# Substitutions in a minibinder against shikimate kinase

The target was bacterial shikimate kinase.

Target sequence: MRIAILGNSGSGKSTLAQWLASTAGAALLDLDTVAWEPGKIAVPRSPEAAAEEVGDFCSRHKKWVVEGCYAGLVSITFARDPLLVFLNPGEEQCVANCQSRPWEPHKYSSQTEQDERLAFLLSWVRQYYSRQGDMSLDGHRECFATYAGQKVEVTAKPRLDPPAPEVLAWLR

Starting minibinder sequence: MSEGFVELIREIAFYILEELAGNPDAQARAQRIFEELNRDPEGDDVDELLDRLERLIESSPKASEMRAQYEILRAIFESIARR

A model of the two together, with the target as the first chain:
């Protein structure tokens, strides 16, 4: 099992990736941990260093899940012939997913702070559908269209409990 | 600064830096501004740093593609300052 997951914030990428990795005993890479220098807010890794880390991860592990919103970094995995899963449940579903997140005391100092972050997150999530580039609907569609391997676009929230038959098929 | 704000700031900063990649000097200046904002997000110079970032964005041929994202970023830092 080698799976690359692409999609918007709020599309359910992290939940799906964690479920797949746990169920299959696979390694998991969150591309947010690759795109930025550890411990820094806004110091990106060089494109070459980020690509090398993705490639090294894919080499070190026989079974893996890679997930992120960075189409360029996701595309580095394509040399390994993964299943590409594009989570595209639509704007209203991504917004609803963000709004349903429980209180996260490990990420925020107060409920008020989490509520304020939610407002900004929703603005960012909604702009995915109208902006351009690597972190946009159009950019993700282009990335998906150009991949020549096995791929699936998921337009509804995937059921994980119990897992839908298509999700079970991805474990193979 | 809370981890939740860091995650969002990173995604917006990544987007802006990618849109500026065609002008390496502007990209490097924007990256320096993000580093200074990260170092002291409640500092006295945050408004000046954000004004400098806006000028870099508005001088770019891709200004129209970054403007809405910059406005979210500015609102985040204004929210941080009000605490």
């Amino acid at each position: 099992m080698r799976i690359a997951i692409l999609g918007n914030s709020g599309s359910g990428k992290s939940t799906l990736a964690q479920w797949l990795a746990s169920t299959a005993g696979a390694a998991l890479l969150d591309l947010d941990t690759v795109a930025w220098e550890p411990g820094k807010i806004a110091v990106p890794r060089s494109p070459e260093a980020a690509a090398e880390e993705v490639g090294d991860f894919c080499s070190r592990h026989k079974k893996w899940v890679v997930e992120g919103c960075y189409a360029g970094l996701v595309s580095i995995t394509f040399a390994r012939d993964p299943l590409l899963v594009f989570l595209n449940p639509g704007e209203e579903q991504c917004v609803a997913n963000c709004q349903s997140r429980p209180w996260e005391p490990h990420k925020y100092s107060s409920q008020t702070e989490q509520d304020e972050r939610l407002a900004f997150l929703l603005s960012w999530v909604r702009q995915y559908y109208s902006r351009q580039g690597d972190m946009s609907l159009d950019g993700h569609r282009e990335c998906f269209a150009t991949y020549a391997g096995q791929k699936v676009e998921v337009t509804a929230k995937p059921r994980l409990d119990p897992p839908a038959p298509e999700v079970l098929a991805w474990l193979r | 600064m809370s981890e939740g704000f860091v995650e969002l700031i990173r995604e917006i900063a990544f987007y802006i830096l990618e849109e500026l990649a065609g002008n390496p000097d502007a990209q490097a200046r924007a990256q320096r501004i993000f580093e200074e904002l990260n170092r002291d997000p409640e500092g006295d110079d945050v408004d000046e740093l954000l004004d400098r970032l806006e000028r870099l964005i508005e001088s770019s041929p891709k200004a129209s593609e970054m403007r809405a994202q910059y406005e979210i970023l500015r609102a985040i830092f204004e929210s941080i300052a009000r605490r």

All structures and binding outcomes described here were predicted by a model, not measured.

## Candidate 1: G4->E and F14->L

The first candidate combined G4->E and F14->L in the binder's first helix, and it underperformed the starting design in silico. The backbone of G4 had formed hydrogen bonds with the target's K107 backbone and with R117. Glutamate traded these for a salt bridge to target R101, while the neighboring binder residue E3 lost its hold on K107. At position 14, the smaller leucine still met target W36, Y70 and M135 but no longer reached A35. Either loss could have mattered, and the starting design remained the incumbent.

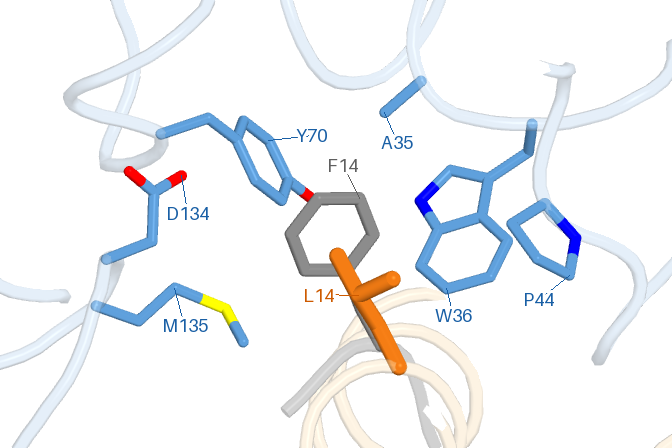
F14->L, with the old side chain in gray, the new one in orange, and target residues including A35, W36, Y70 and M135 in blue. In every panel, a dashed line is a polar contact in that particular model; only those that persist from model to model count as bonds in the text.

## Candidate 2: L8->Y

With L8->Y alone, predicted affinity fell. The leucine, in the first helix, had rested against a hydrophobic patch formed by target F120, L121 and W124. Tyrosine reached V125 but left F120, and binder S2 and E3 lost their hydrogen bonds to the target. The larger, polar-tipped ring may have disturbed the seating of the helix's N-terminal end. Leucine was retained.

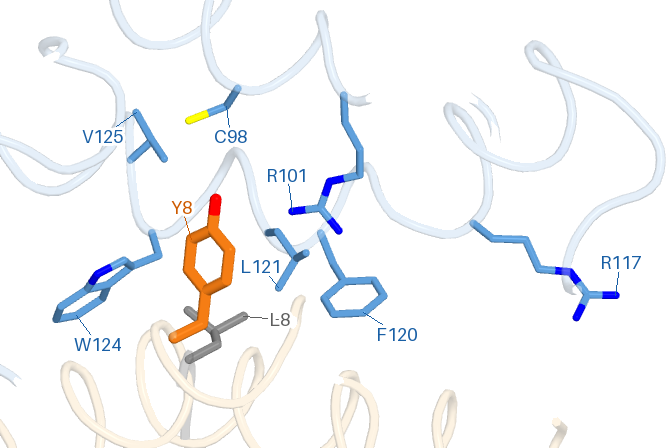
L8->Y among target residues including F120, L121, W124 and V125.

## Candidate 3: Y15->N

The substitution Y15->N left predicted affinity about where it was. Tyrosine had extended from the first helix to target W124 and R131 and hydrogen-bonded to the backbone of Q132. Asparagine kept only W124 of these and added M135. A large ring therefore seemed dispensable here, but the swap offered no advantage and was not kept.

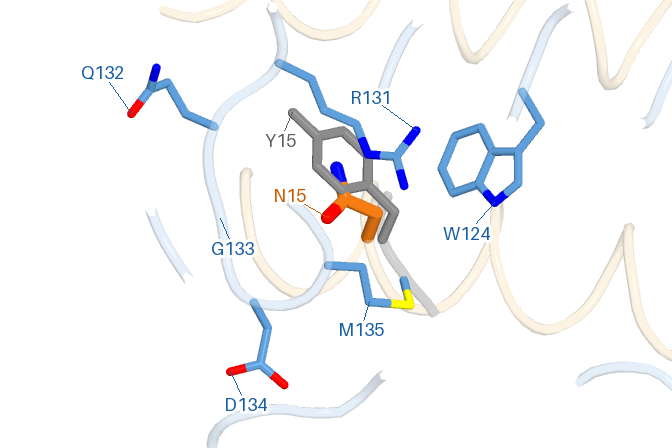
Y15->N beside target W124, R131, Q132 and M135.

## Candidate 4: L8->M and S79->Q

Pairing L8->M with S79->Q made the design far less likely to bind, by the model. In the incumbent, L8 occupied the hydrophobic patch, while S79, in the fourth helix, touched target F120 and hydrogen-bonded to E116. The model could not place the candidate reliably, so there were no new contacts to interpret. Two longer, flexible side chains may have been hard to accommodate around F120, but neither could be blamed individually. Both were dropped.

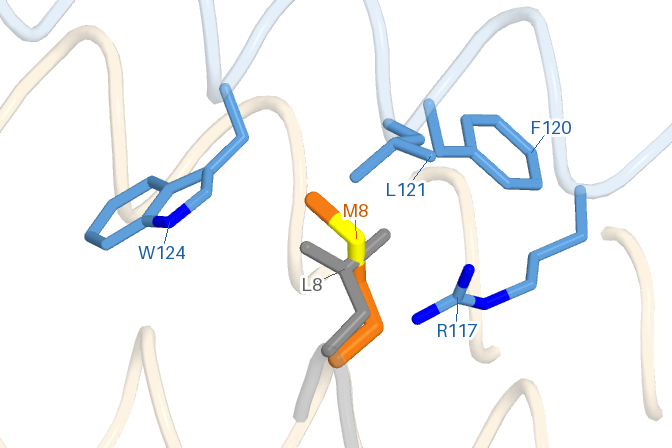
L8->M with target R117, F120, L121 and W124.

## Candidate 5: F14->W and N38->S

The next candidate carried F14->W and N38->S, and it outperformed the incumbent in silico. Tryptophan preserved the phenylalanine's contacts with target A35, W36, Y70 and M135 and extended to P44 and L73. In the binder's second helix, serine stayed against target I41 but gave up the asparagine's hydrogen bond to that residue's backbone.

A plausible reading was that the broad indole filled this largely hydrophobic pocket more completely, consistent with the shorter reach of leucine in candidate 1. Neither substitution was tested alone, however. Both passed into the new incumbent.

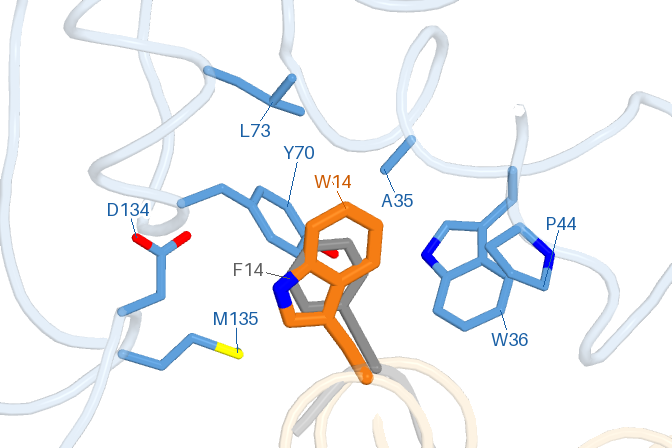
F14->W surrounded by target A35, W36, P44, Y70, L73 and M135.

## Candidate 6: Y15->F

Y15->F made no appreciable difference to predicted binding. Phenylalanine lay against target W124 and R131 just as tyrosine had. In this incumbent the tyrosine already lacked its hydrogen bond to Q132, so removing the hydroxyl probably sacrificed little. Tyrosine stayed.

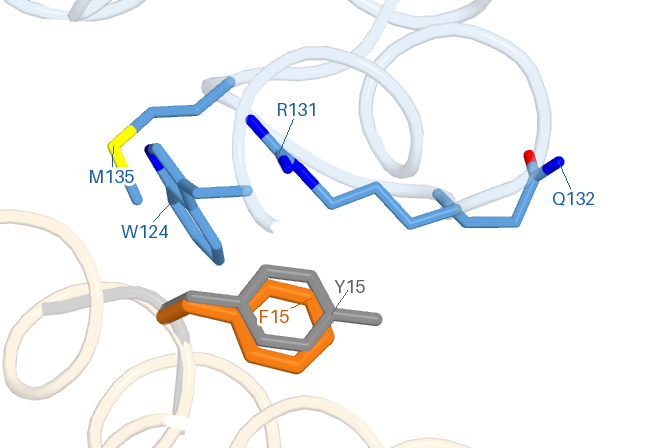
Y15->F next to target W124, R131, Q132 and M135.

## Candidate 7: A68->G

A candidate with A68->G, in the fourth helix, performed on a par with the incumbent in silico. Alanine had only grazed target Q127, and glycine did the same, as might be expected at the rim of an interface. A new contact between binder A13 and target W36 brought no evident benefit, and the substitution was set aside.

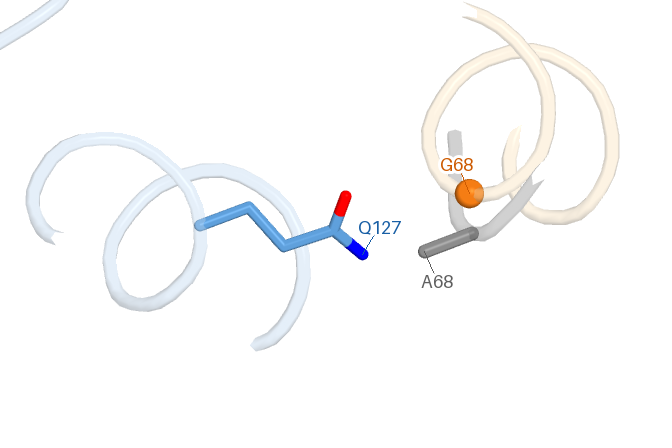
A68->G near target Q127.

## Candidate 8: F5->V and E7->N

Predicted affinity held roughly steady when F5->V and E7->N were introduced into the first helix. Phenylalanine had touched target E113, R117 and F120, whereas valine reached only R117. Asparagine lost the glutamate's salt bridges to target K107 and R117 and merely brushed D32. The backbone bond from binder G4 to R117 also disappeared.

The contacts did not readily explain why these losses cost so little, although exposed salt bridges often contribute less than their appearance suggests. The incumbent was unchanged.

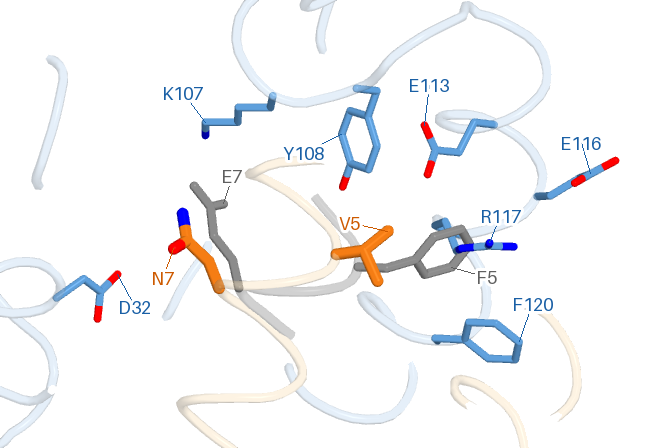
F5->V and E7->N with target residues including D32, K107, E113, R117 and F120.

## Candidate 9: I9->L and F34->K

Together, I9->L and F34->K caused predicted affinity to fall sharply. Binder I9 had made only glancing contact with target I41, while F34, in the second helix, lay against A42 in the same target loop. No dependable complex emerged for the candidate. Placing a charged lysine against a nonpolar stretch of loop was one possible cause, and altered packing within the binder was another. Neither substitution was kept.

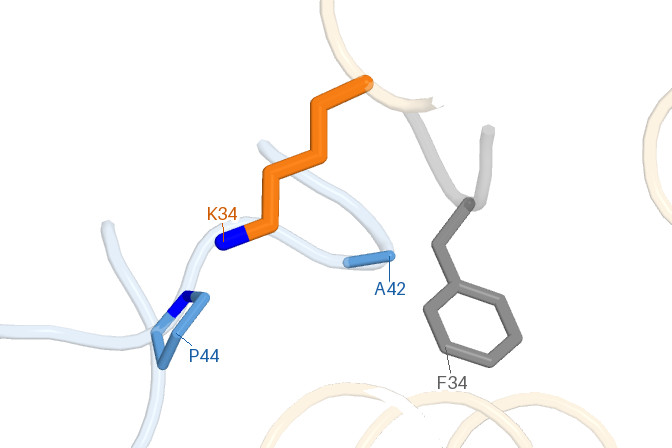
F34->K near target A42 and P44, with the variant laid onto the earlier design's pose.

## Candidate 10: G4->T

On its own, G4->T underperformed in silico. Threonine formed a hydrogen bond to target Y108 but lost the glycine's backbone bonds to K107 and R117. Binder E3 also lost its backbone bond to K107, and E7 its salt bridge to that lysine. The pattern resembled that of glutamate in candidate 1, suggesting that the absence of a side chain let this end of the helix approach the target closely. Glycine was retained.

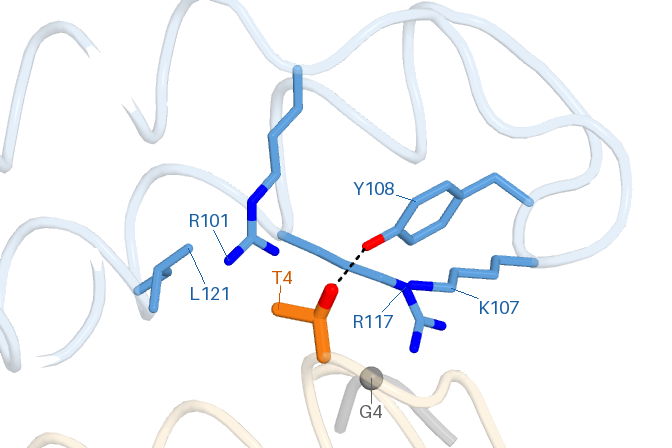
G4->T among target R101, K107, Y108, R117 and L121.

## Candidate 11: E65->R

With E65->R, in the fourth helix, predicted affinity rose. Glutamate had made no consistent contact with the target, whereas the longer arginine reached Q132. The charge reversal may also have suited a target loop that carried the acidic D134, though no salt bridge appeared. This substitution joined F14->W and N38->S in the incumbent.

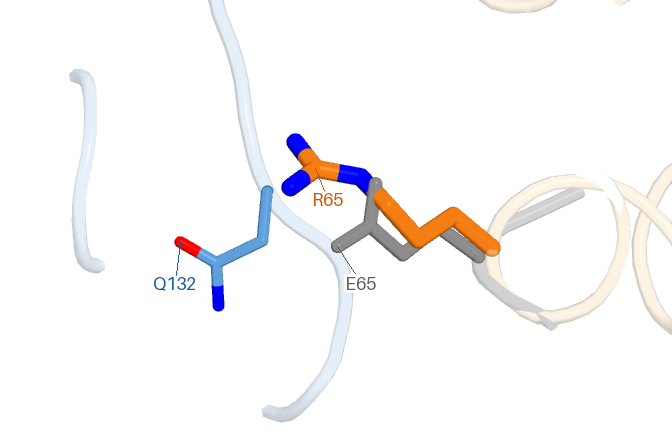
E65->R beside target Q132.

## Candidate 12: L8->F and E35->V

The combination of L8->F and E35->V underperformed by a wide margin in silico. Phenylalanine met the same target residues as leucine, F120, L121 and W124, and valine in the second helix kept the glutamate's contact with target V43. Only a hydrogen bond that binder S38 made to the target's A42 backbone was lost, so the contacts explained little of the drop. An aromatic ring may have fitted position 8 poorly, as tyrosine had suggested, or the β-branched valine may have destabilized its helix. Both were discarded.

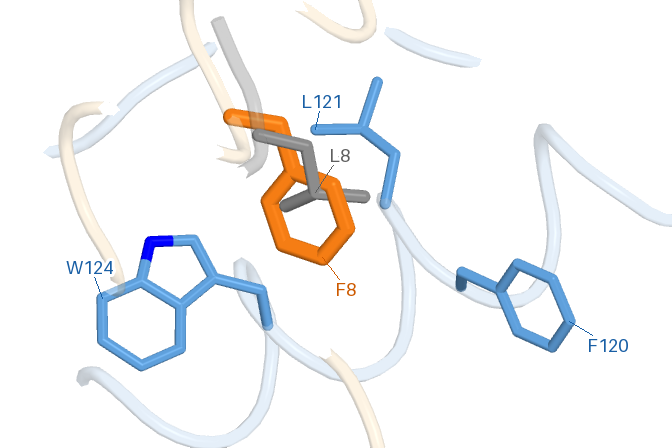
L8->F against target F120, L121 and W124.

## Candidate 13: L8->I and E19->H

A design bearing L8->I and E19->H was about as likely to bind as the incumbent, by the model. Isoleucine kept target F120 and L121 but exchanged W124 for R117. Farther along the first helix, histidine hydrogen-bonded to the backbone of target Q132, which glutamate had scarcely reached. Position 8 appeared to tolerate an aliphatic residue of leucine's size, although the histidine could have masked a cost. The pair was not carried forward.

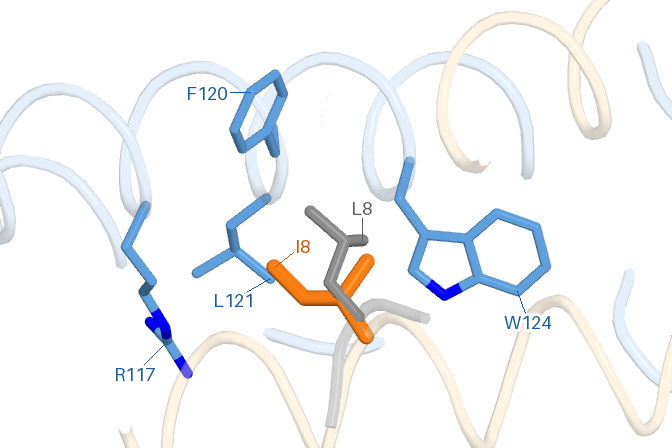
L8->I with target R117, F120, L121 and W124.

## Candidate 14: S79->L

S79->L made the design more likely to bind, by the model. Serine had touched target F120, while leucine settled against Y108, R117 and L121, and the binder shifted on the target. Binder S2 moved from target Y108 to E104, F5 left R117 and gained W103, and L8 parted from F120.

Leucine probably supplied a nonpolar surface suited to the target's tyrosine ring, leucine side chain and arginine stem. The benefit could also have come from the wider rearrangement, which showed how far the effects of one side chain could spread. The candidate became the incumbent.

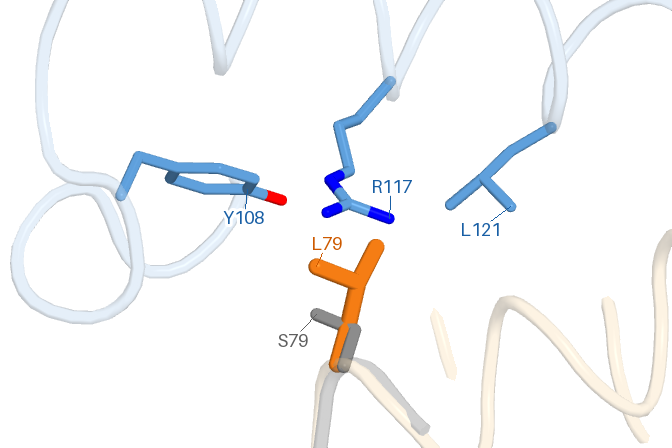
S79->L with target Y108, R117 and L121, the old binder laid onto the new pose.

## Candidate 15: F5->Q and I80->L

After F5->Q and I80->L, predicted affinity fell steeply. In the shifted pose, F5 had nestled against target W103, E104 and L121. Glutamine abandoned these for a hydrogen bond to R117. In the fourth helix, position 80 lost its backbone bond to target K107, and its leucine only skimmed R117. Binder E7 also lost a salt bridge to target R101.

Position 5 had tolerated valine in candidate 8, so its ring may have become important only after the shift, though I80->L could also have been responsible. The incumbent stood.

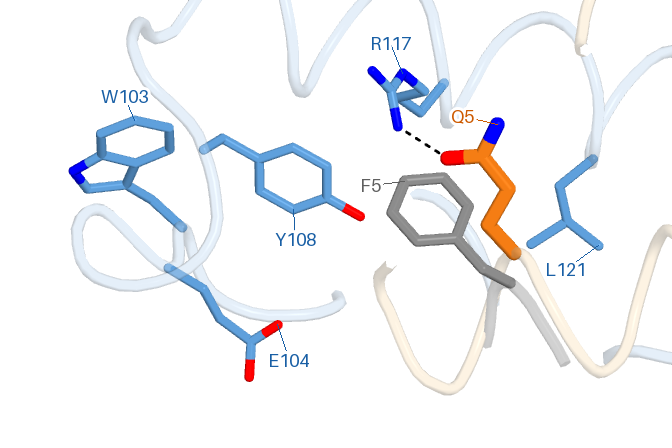
F5->Q among target W103, E104, Y108, R117 and L121.

## Candidate 16: I12->L and S38->H

The candidate with I12->L and S38->H greatly underperformed in silico. Leucine, like isoleucine, reached from the first helix to target W124. Histidine leaned on target I41 but lost the serine's hydrogen bond to the A42 backbone. Elsewhere, binder E18 and P41 lost contact with target G133 and I41, respectively, and binder R82 lost a backbone bond to K107. Histidine may have crowded the loop, or leucine's different branching may have altered the fit at W124. Neither was adopted.

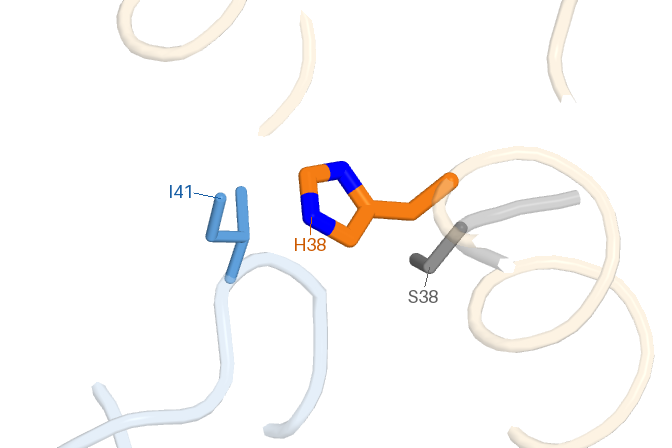
S38->H beside target I41, with the old binder laid onto the new pose.

## The resulting design

Candidate 14 was the best design overall, carrying F14->W, N38->S, E65->R and S79->L. It far outperformed the starting design in silico, and its interface was predicted with confidence.

Final sequence: MSEGFVELIREIAWYILEELAGNPDAQARAQRIFEELSRDPEGDDVDELLDRLERLIESSPKASRMRAQYEILRAIFELIARR

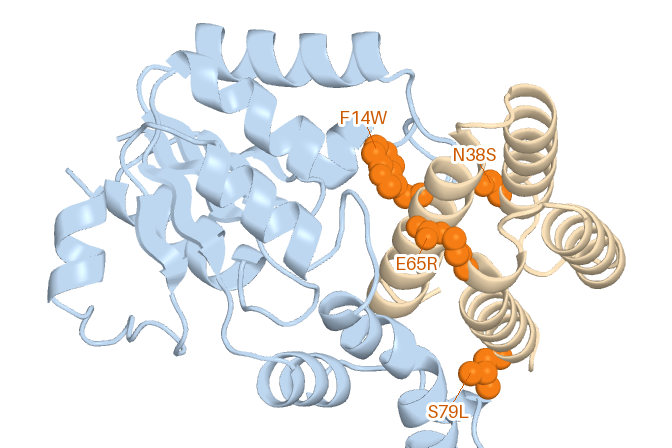
The final complex, with the target in pale blue, the binder in pale orange and the side chains that differ from the start as orange spheres.

## What the predictions favored against this target

The predictions favored a first helix with well-fitted hydrophobic side chains. These were a large aromatic at binder position 14 for the target's A35, W36, Y70 and M135 pocket, a branched aliphatic at position 8 near L121 and W124, and isoleucine at position 12 against W124. In the final pose, binder F5 covered target W103. Polar contacts accompanied this core, with binder R10 bonding to the target's K40 and I41 backbone and binder E11 to S9 and W124, although neither position was varied.

The clearest single gains in predicted affinity lay in the fourth helix: leucine at position 79 against target Y108, R117 and L121, and arginine at position 65 beside Q132. Facing the target's I41 to P44 loop, the favored design had phenylalanine at position 34 and a small serine at position 38. Binder positions 15 and 68 tolerated the replacements tried.

The model disfavored replacing glycine at position 4, at least in the earlier pose, and placing an aromatic ring at position 8. Paired substitutions gave less certain warnings against a polar residue at position 5 in the final pose, a charge at position 34 and a bulky side chain at position 38.